The target is a DUF7716 domain-containing protein.

Target sequence: MKTIKGFDGLLVIYKELEDAMGFFVDPDFKNEINCINDATYYLSETRDEDFDMEEMEDEYKTWLDYQTFRAIIDNKLEHHPNATRDELLEAVVYYLEEDDFLD

Starting nanobody, numbered sequentially along the chain: EVQLVESGGGLVQPGGSLTLSCAASGSTSRIHDMAWYRQAPGKKRELVAGIGIGGDTDYMDSVKGRFTISRDNAKNSVYLQMNSLRAEDTAVYYCAAKQYLRRDGAQVYWGQGTLVTVSS

Predicted structure:
């Protein structure tokens, strides 16, 4: 398991990990810009760890899988290579609300 | 709700082969991860093999080269081909699946298990 602070932390690692499985957040997390920006993220690094973390509902709430998060960011940068941090955050919020990519 | 049903367990001699199957039914969209776990009496449950929706696989070290996990996304099914079976492979084998829920969260489902006995 890795612990990552904030959306800036997510952007540092979003394409650097080969064995990453899924992101978890604290149970009181909400899918809102301020929460996404400031949250602590917990990243499962093996399938066994990921399944164990899912059973710990008092400690972990499932957010996005790693490959989905990477795909959101990659899609935005493919369409807009100069996208700002805030535009990348907007793409993540859009996906969580619309179940689709923002180009 | 997702229901998982395992089949294919049985008694086999050392060096033999079995194929385990697990079929998911119900509301099966967004099942991203499927896995086989096993548990022998008096031991902790352990991950045997896993497979993602994109086909990425992982295996415990003691089964590499002998076991192969595969999945049929159209049938919502996962398979475990077990070759060169050993006495230490004797266990109840459980299918597990992780489903991502719309917006946030996930749910893990477990089958009831199928017994594999490797004995002369």
């Amino acid at each position: 398991m890795k612990t990552i602070k904030g959306f800036d932390g997510l952007l540092v690692i979003y394409k650097e990990l080969e064995d990453a499985m899924g992101f978890f957040v604290d149970p009181d997390f909400k899918n809102e810009i301020n929460c996404i920006n400031d949250a602590t993220y917990y990243l499962s690094e093996t399938r066994d760890e990921d399944f164990d973390m899912e059973e710990m509902e008092d400690e972990y709430k499932t957010w996005l899988d790693y490959q989905t998060f990477r795909a959101i960011i990659d899609n935005k940068l493919e369409h807009h290579p100069n996208a700002t941090r805030d535009e990348l955050l907007e793409a993540v919020v859009y996906y969580l609300e619309e179940d689709d990519f923002l180009d | 709700e997702v229901q998982l049903v395992e089949s294919g367990g049985g008694l086999v001699q050392p060096g033999g082969s079995l194929t385990l199957s697990c079929a998911a039914s119900g509301s099966t969209s967004r099942i991203h991860d499927m896995a086989w776990y096993r548990q022998a009496p008096g031991k902790k449950r352990e991950l045997v093999a896993g497979i993602g929706i994109g086909g990425d696989t992982d295996y415990m070290d003691s089964v590499k080269g002998r076991f192969t996990i595969s999945r049929d996304n159209a049938k919502n099914s996962v398979y475990l081909q077990m070759n060169s079976l050993r006495a230490e492979d004797t266990a109840v084998y459980y299918c597990a699946a992780k489903q991502y829920l719309r917006r946030d969260g996930a749910q893990v489902y477990w089958g009831q298990g199928t017994l594999v006995t490797v004995s002369s």

Every structure and every effect on binding described here is predicted by computation, and none is measured.

## Candidate 1: G50W+G52E

Two CDR2 glycines, both just grazing the target's R47, become tryptophan and glutamate. Predicted affinity decreases sharply, and the starting design remains the baseline. The variant cannot be placed reliably on the target. Crowding near R47 is a plausible cause, though either edit could be responsible.

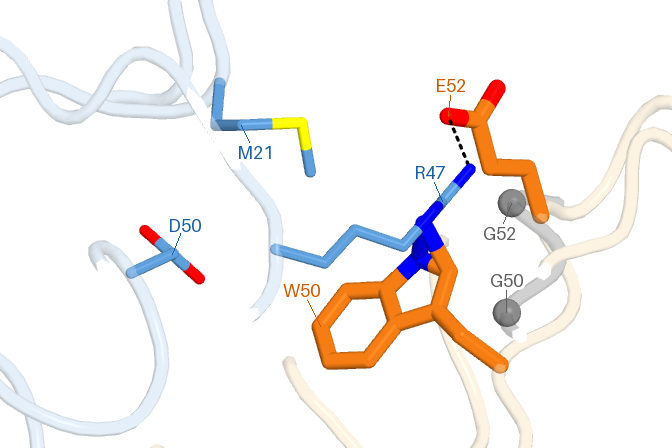
G50W+G52E beside target M21, R47 and D50, with old side chains in gray, new ones in orange and target residues in blue. Dashes in these pictures mark polar contacts in a single prediction; the description keeps to bonds found in a majority of the models.

## Candidate 2: D58L

D58 in CDR2 lies against the target's R47 and forms a salt bridge with it. With leucine there, the design scores far below the baseline. No dependable binding mode emerges. Leucine has a similar branched shape but no charge, which suggests that the carboxylate is what matters.

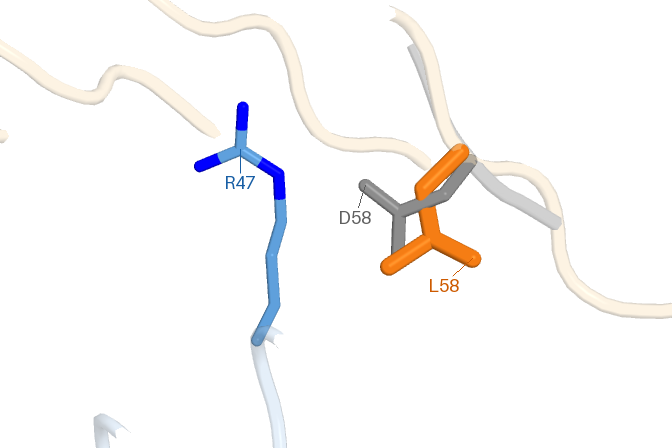
D58L beside target R47.

## Candidate 3: A106L

This edit enlarges a CDR3 alanine whose methyl group rests on the target's T62. The result is a large decrease in predicted affinity. The model no longer settles on a complex, perhaps because a space that suits a methyl cannot take three more carbons.

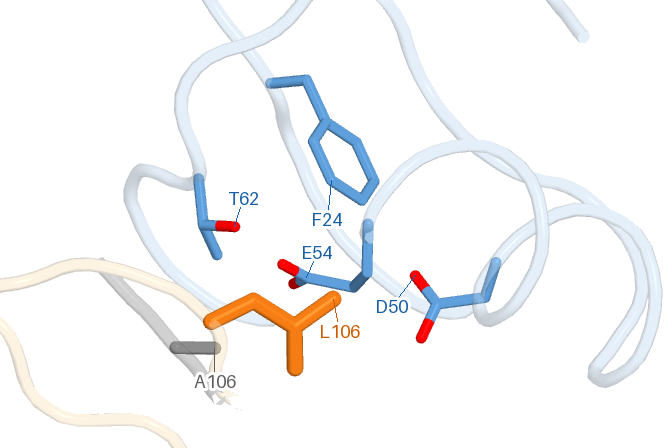
A106L laid onto the earlier design's pose, with target F24, D50, E54 and T62.

## Candidate 4: R103P

Proline replaces a CDR3 arginine that makes only glancing contact with the target's N31, L96 and E97. Predicted affinity increases, and this becomes the baseline. P103 sits against target L96, and the neighboring binder residue D104 gains contact with target W63. The ring probably suits leucine's nonpolar surface, and it may also steady the loop.

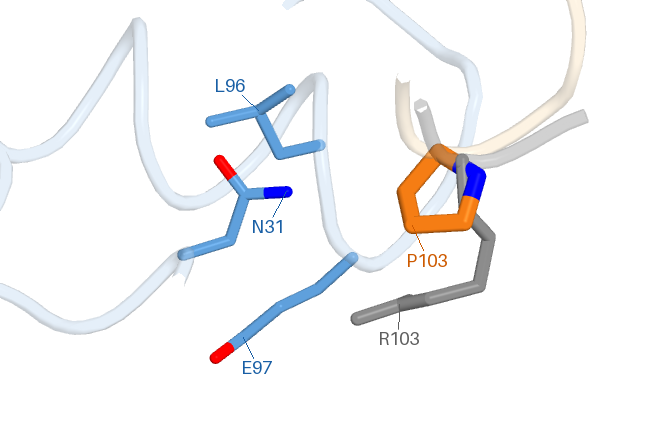
R103P with target N31, L96 and E97.

## Candidate 5: D33M+Y100I

D33 in CDR1 forms a salt bridge with the target's R47 but also sits near its like-charged D50. Y100 in CDR3 leans on target T62 and D65. With methionine and isoleucine in their places, the candidate scores above the baseline, and both edits carry forward.

M33 nestles against target M21, R47 and F51, I100 only brushes D65, and the binder's framework W110 gains a hydrogen bond to target E55. Trading charge repulsion for nonpolar contact could help, as could a smaller residue at 100, but this comparison cannot separate the two.

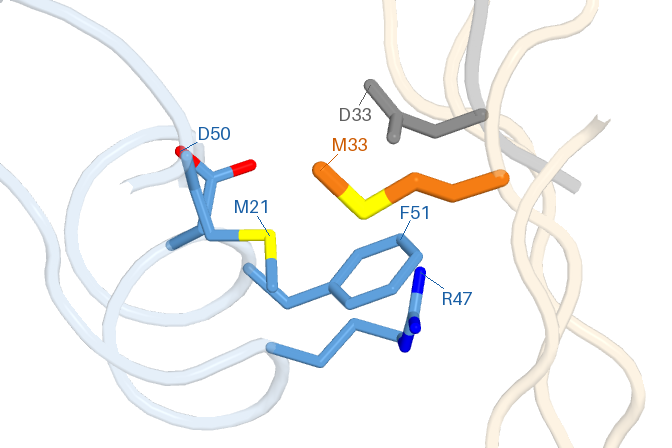
D33M among target M21, R47, D50 and F51.

## Candidate 6: H32Y

H32 in CDR1, now in marginal contact with the target's D65, becomes tyrosine. Predicted affinity decreases steeply, so histidine stays. The variant has no trustworthy docked structure, and the slight original contact does not explain so large a loss.

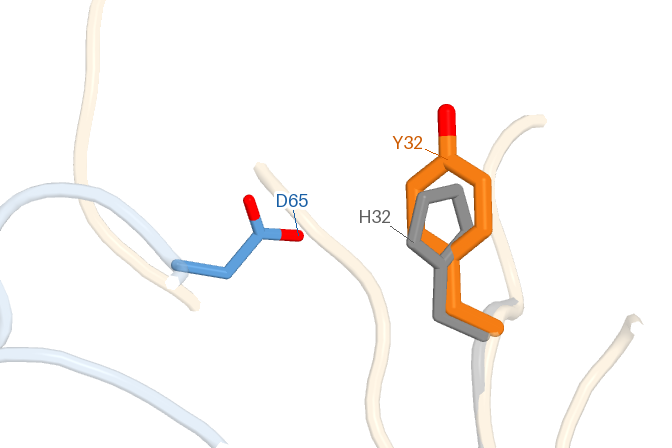
H32Y laid onto the earlier design's pose, next to target D65.

## Candidate 7: G105K

In the baseline, G105 of CDR3 makes a main-chain hydrogen bond with the backbone of target W63. Changing it to lysine increases predicted affinity, and the baseline now includes K105.

The lysine itself only skims target T62, but contacts shift around it. Binder R30 gains a salt bridge to target D99, P103 also reaches D99, and V108 meets target E55. Meanwhile binder K98, R102 and D104 lose packing against target D50, D99 and L64, respectively. The benefit seems to come from the loop settling differently once glycine is gone.

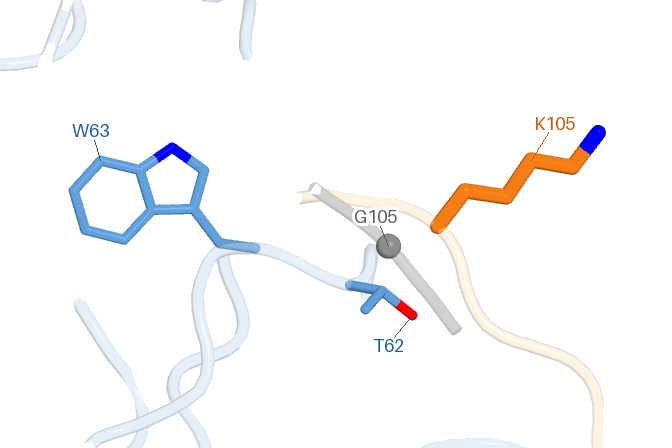
G105K with target T62 and W63.

## Candidate 8: I51G+R102W

I51 in CDR2, which scarcely reaches the target's R47, becomes glycine, while R102 in CDR3, with no consistent partner, becomes tryptophan. The pair scores far below the baseline. W102 does hydrogen-bond to the backbone of target L96 and lie against D99, and G51 still grazes R47, but binder M33 loses contact with target D50. Removing isoleucine may undermine the support for CDR2, although the tryptophan cannot be cleared of blame.

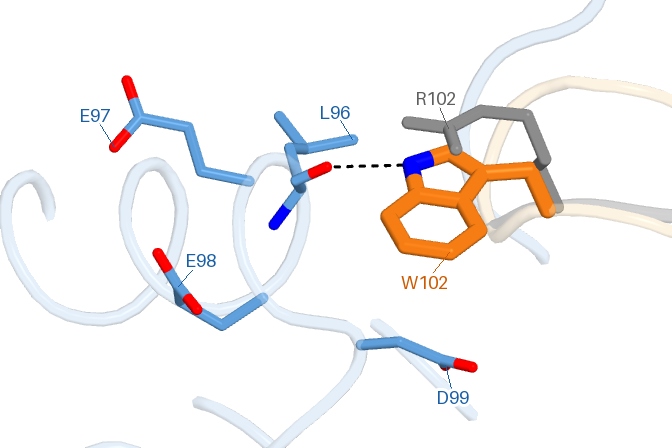
R102W with target L96, E97, E98 and D99.

## Candidate 9: D104N+Q107K

Both edits fall in CDR3, where D104 hydrogen-bonds to the target's N31 and rests against W63 and L96, and Q107 has no lasting contact. Predicted affinity is essentially unchanged, and neither edit is kept. N104 preserves the aspartate's contacts, while K107 just reaches target E54. Shape and hydrogen bonding appear to matter more than charge at 104.

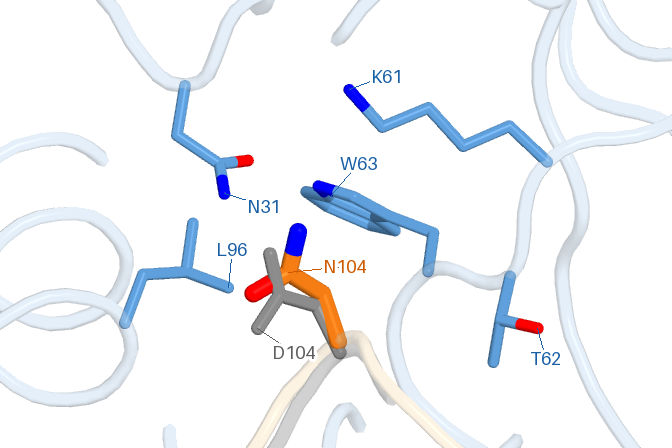
D104N with target N31, K61, T62, W63 and L96.

## Candidate 10: D56R+V108I

D56 in CDR2 forms a salt bridge with the target's R47, and V108 in CDR3 fits against its F51, E54 and E55. Reversing the first residue's charge and enlarging the second decreases predicted affinity greatly. The modelled arrangement becomes uncertain. Repulsion between two arginines is the obvious suspect, but isoleucine may also crowd the target helix.

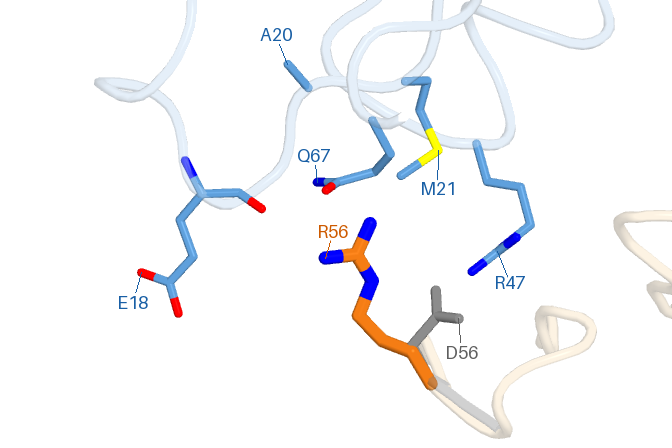
D56R laid onto the earlier design's pose, with target E18, A20, M21, R47 and Q67.

## Candidate 11: G52W

Here G52, in light contact with the target's R47, is changed on its own to tryptophan. This candidate scores far below the baseline and yields no convincing complex. The position probably has little room for a side chain, or else CDR2 needs glycine's backbone freedom.

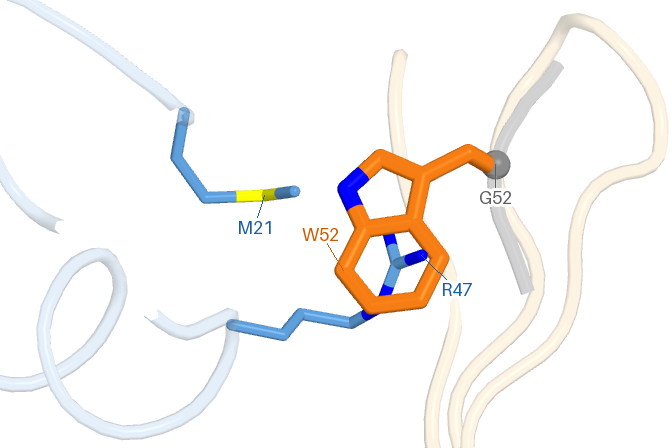
G52W laid onto the earlier design's pose, near target M21 and R47.

## Candidate 12: K105Y

Tyrosine replaces the CDR3 lysine that skims the target's T62. The design scores about level with the baseline, which keeps K105. Y105 touches T62 just as lightly, and binder framework R45 gains a salt bridge to target D52. That two such different side chains do equally well suggests that the earlier gain owed little to lysine's charge.

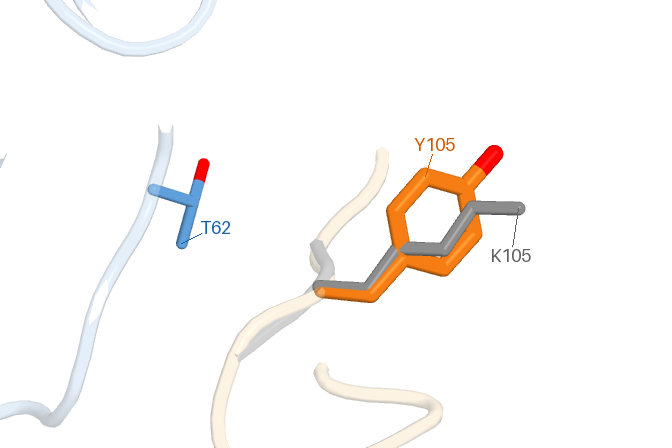
K105Y beside target T62.

## Candidate 13: G52Q+D56Y

Glutamine and tyrosine replace two CDR2 residues facing the target's R47, the glycine that grazes it and an aspartate that pairs with its charge. Predicted affinity decreases heavily, and the binder's placement is unresolved. Added bulk at 52 and the missing carboxylate at 56 are both reasonable explanations, each consistent with the earlier candidates.

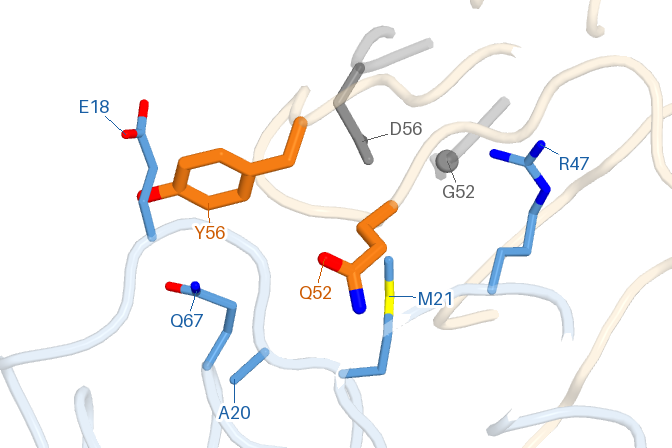
G52Q+D56Y with target E18, A20, M21, R47 and Q67.

## Candidate 14: M33D

M33, now lying against the target's R47, D50 and F51, reverts to aspartate. There is no appreciable change in predicted affinity, and methionine is retained. D33 recovers the salt bridge to R47 and contacts F51, at the price of sitting near D50. The two chemistries seem to balance out. This hints that Y100I mattered in candidate 5, although the background has since changed.

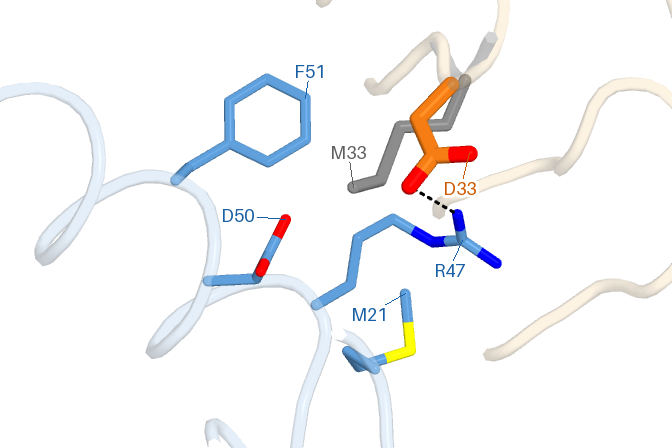
M33D among target M21, R47, D50 and F51.

## Candidate 15: V108R

Arginine takes the place of the CDR3 valine seated on the target's F51, E54 and E55. The variant scores far below the baseline, with no well-defined complex to inspect. Despite the two nearby glutamates, this spot probably calls for a compact nonpolar group against the phenylalanine.

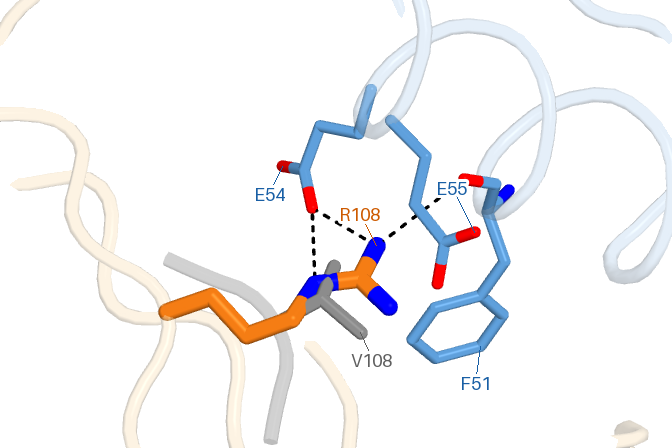
V108R with target F51, E54 and E55.

## Candidate 16: H32Y

The tyrosine edit recurs on a baseline that now carries K105, with H32 still at the edge of the target's D65. This time predicted affinity holds about steady, and the edit is not adopted. Y32 makes the same faint contact. The contacts do not explain the contrast with candidate 6, which may reflect the altered CDR3 or variability in the prediction.

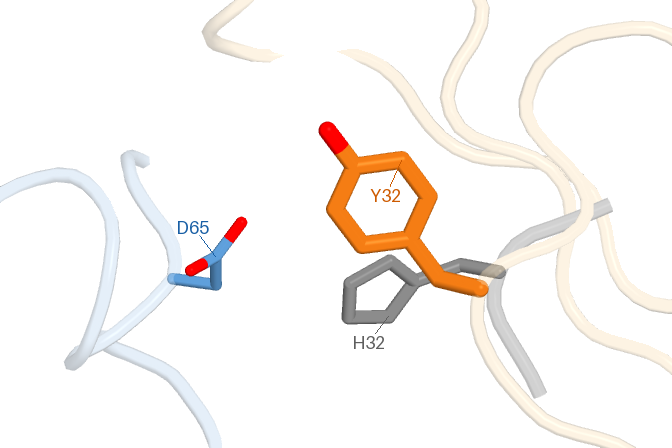
H32Y next to target D65.

## Candidate 17: R30H

R30 in CDR1 forms a salt bridge with the target's D99. With histidine instead, the candidate scores below the baseline. H30 finds no stable partner, and binder M33 loses contact with target D50. Histidine is shorter and mostly neutral, so it is likely unable to stand in for arginine here.

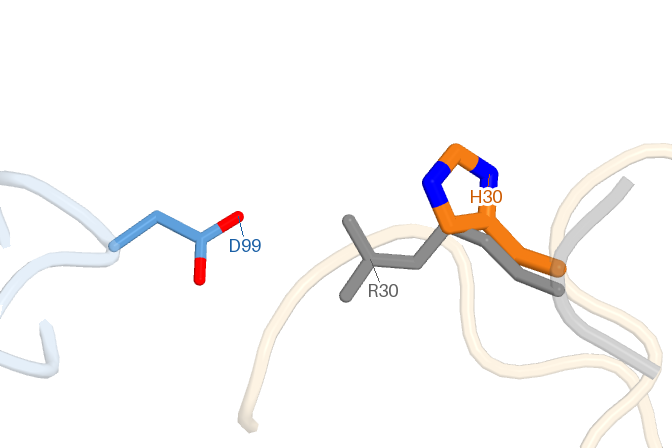
R30H with target D99.

## Candidate 18: R30K+G50S

Lysine replaces the arginine paired with target D99, and serine replaces a CDR2 glycine that lightly touches target R47. A large decrease in predicted affinity follows.

K30 keeps the charge but holds no regular contact. S50 hydrogen-bonds to R47, yet binder D58 loses its salt bridge to that residue. Binder M33 and V108 also lose packing against target D50 and E55, while binder R45 gains a salt bridge to target D52. Serine may disturb a better arrangement around R47, though its effect cannot be separated from the lysine's.

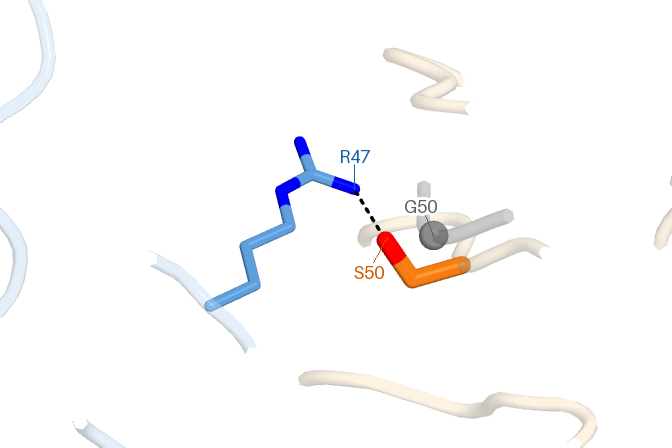
G50S beside target R47.

## Candidate 19: D104E

This edit adds one methylene to the CDR3 aspartate that hydrogen-bonds to the target's N31 and lies against W63 and L96. It scores far below the baseline. E104 keeps the hydrogen bond but loses that packing. Binder P103 trades target D99 for L64, A106 gains target T62, and M33 loses target D50. Since asparagine is tolerated here, the extra length probably displaces the loop.

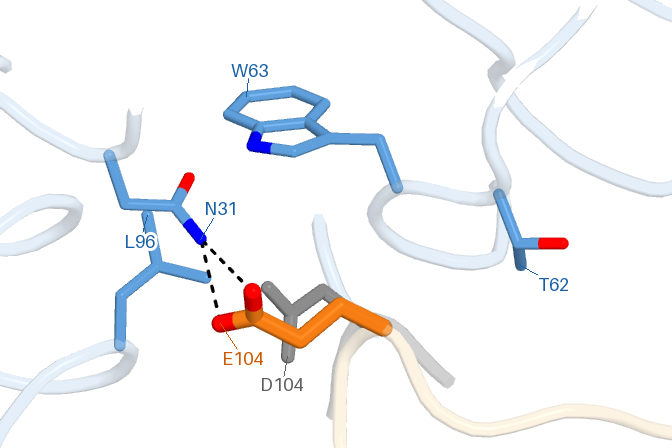
D104E with target N31, T62, W63 and L96.

## The best design and what the target wants

Candidate 7 is the best overall. It carries D33M+Y100I+R103P+G105K, scores far above the starting design, and has a confidently predicted interface.

Final sequence: EVQLVESGGGLVQPGGSLTLSCAASGSTSRIHMMAWYRQAPGKKRELVAGIGIGGDTDYMDSVKGRFTISRDNAKNSVYLQMNSLRAEDTAVYYCAAKQILRPDKAQVYWGQGTLVTVSS

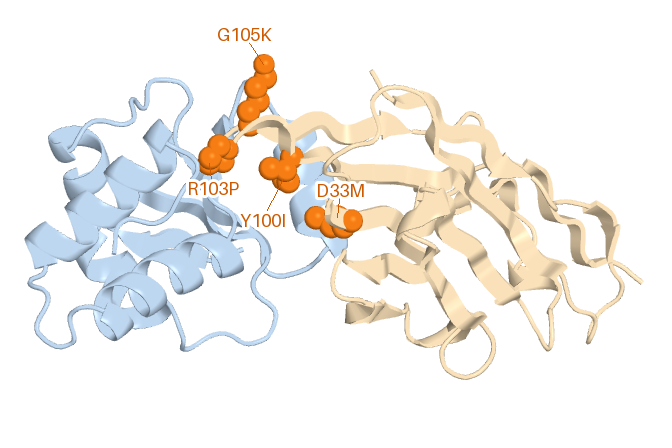
The final complex, with the target in pale blue, the binder in pale orange and side chains that differ from the start as orange spheres.

The predictions favor a binder that meets the target's R47 with aspartates at 56 and 58 and keeps glycines at 50 and 52. Single edits support this for D58 and G52, while the evidence for G50 and D56 comes only from paired edits.

Around the target's F51, the modelled interface gathers binder M33, A35, Y37, A96, K98 and V108. Position 33 accepts methionine or aspartate, whereas 108 appears to need a compact nonpolar side chain. The target's acidic residues take well-placed polar partners: binder Y37 for D48, K98 for D50 and E54, W110 for E55, and R30 for D99. Of those partners only R30 is varied, and arginine does best.

In CDR3, the predictions favor proline at 103 against target Y95, L96 and D99, a short hydrogen-bonding residue at 104, lysine or tyrosine over glycine at 105, and a small residue at 106. They disfavor added bulk or lost acidic groups in CDR2 near R47, longer side chains at 104 and 106, and arginine at 108, however acidic the neighboring surface looks.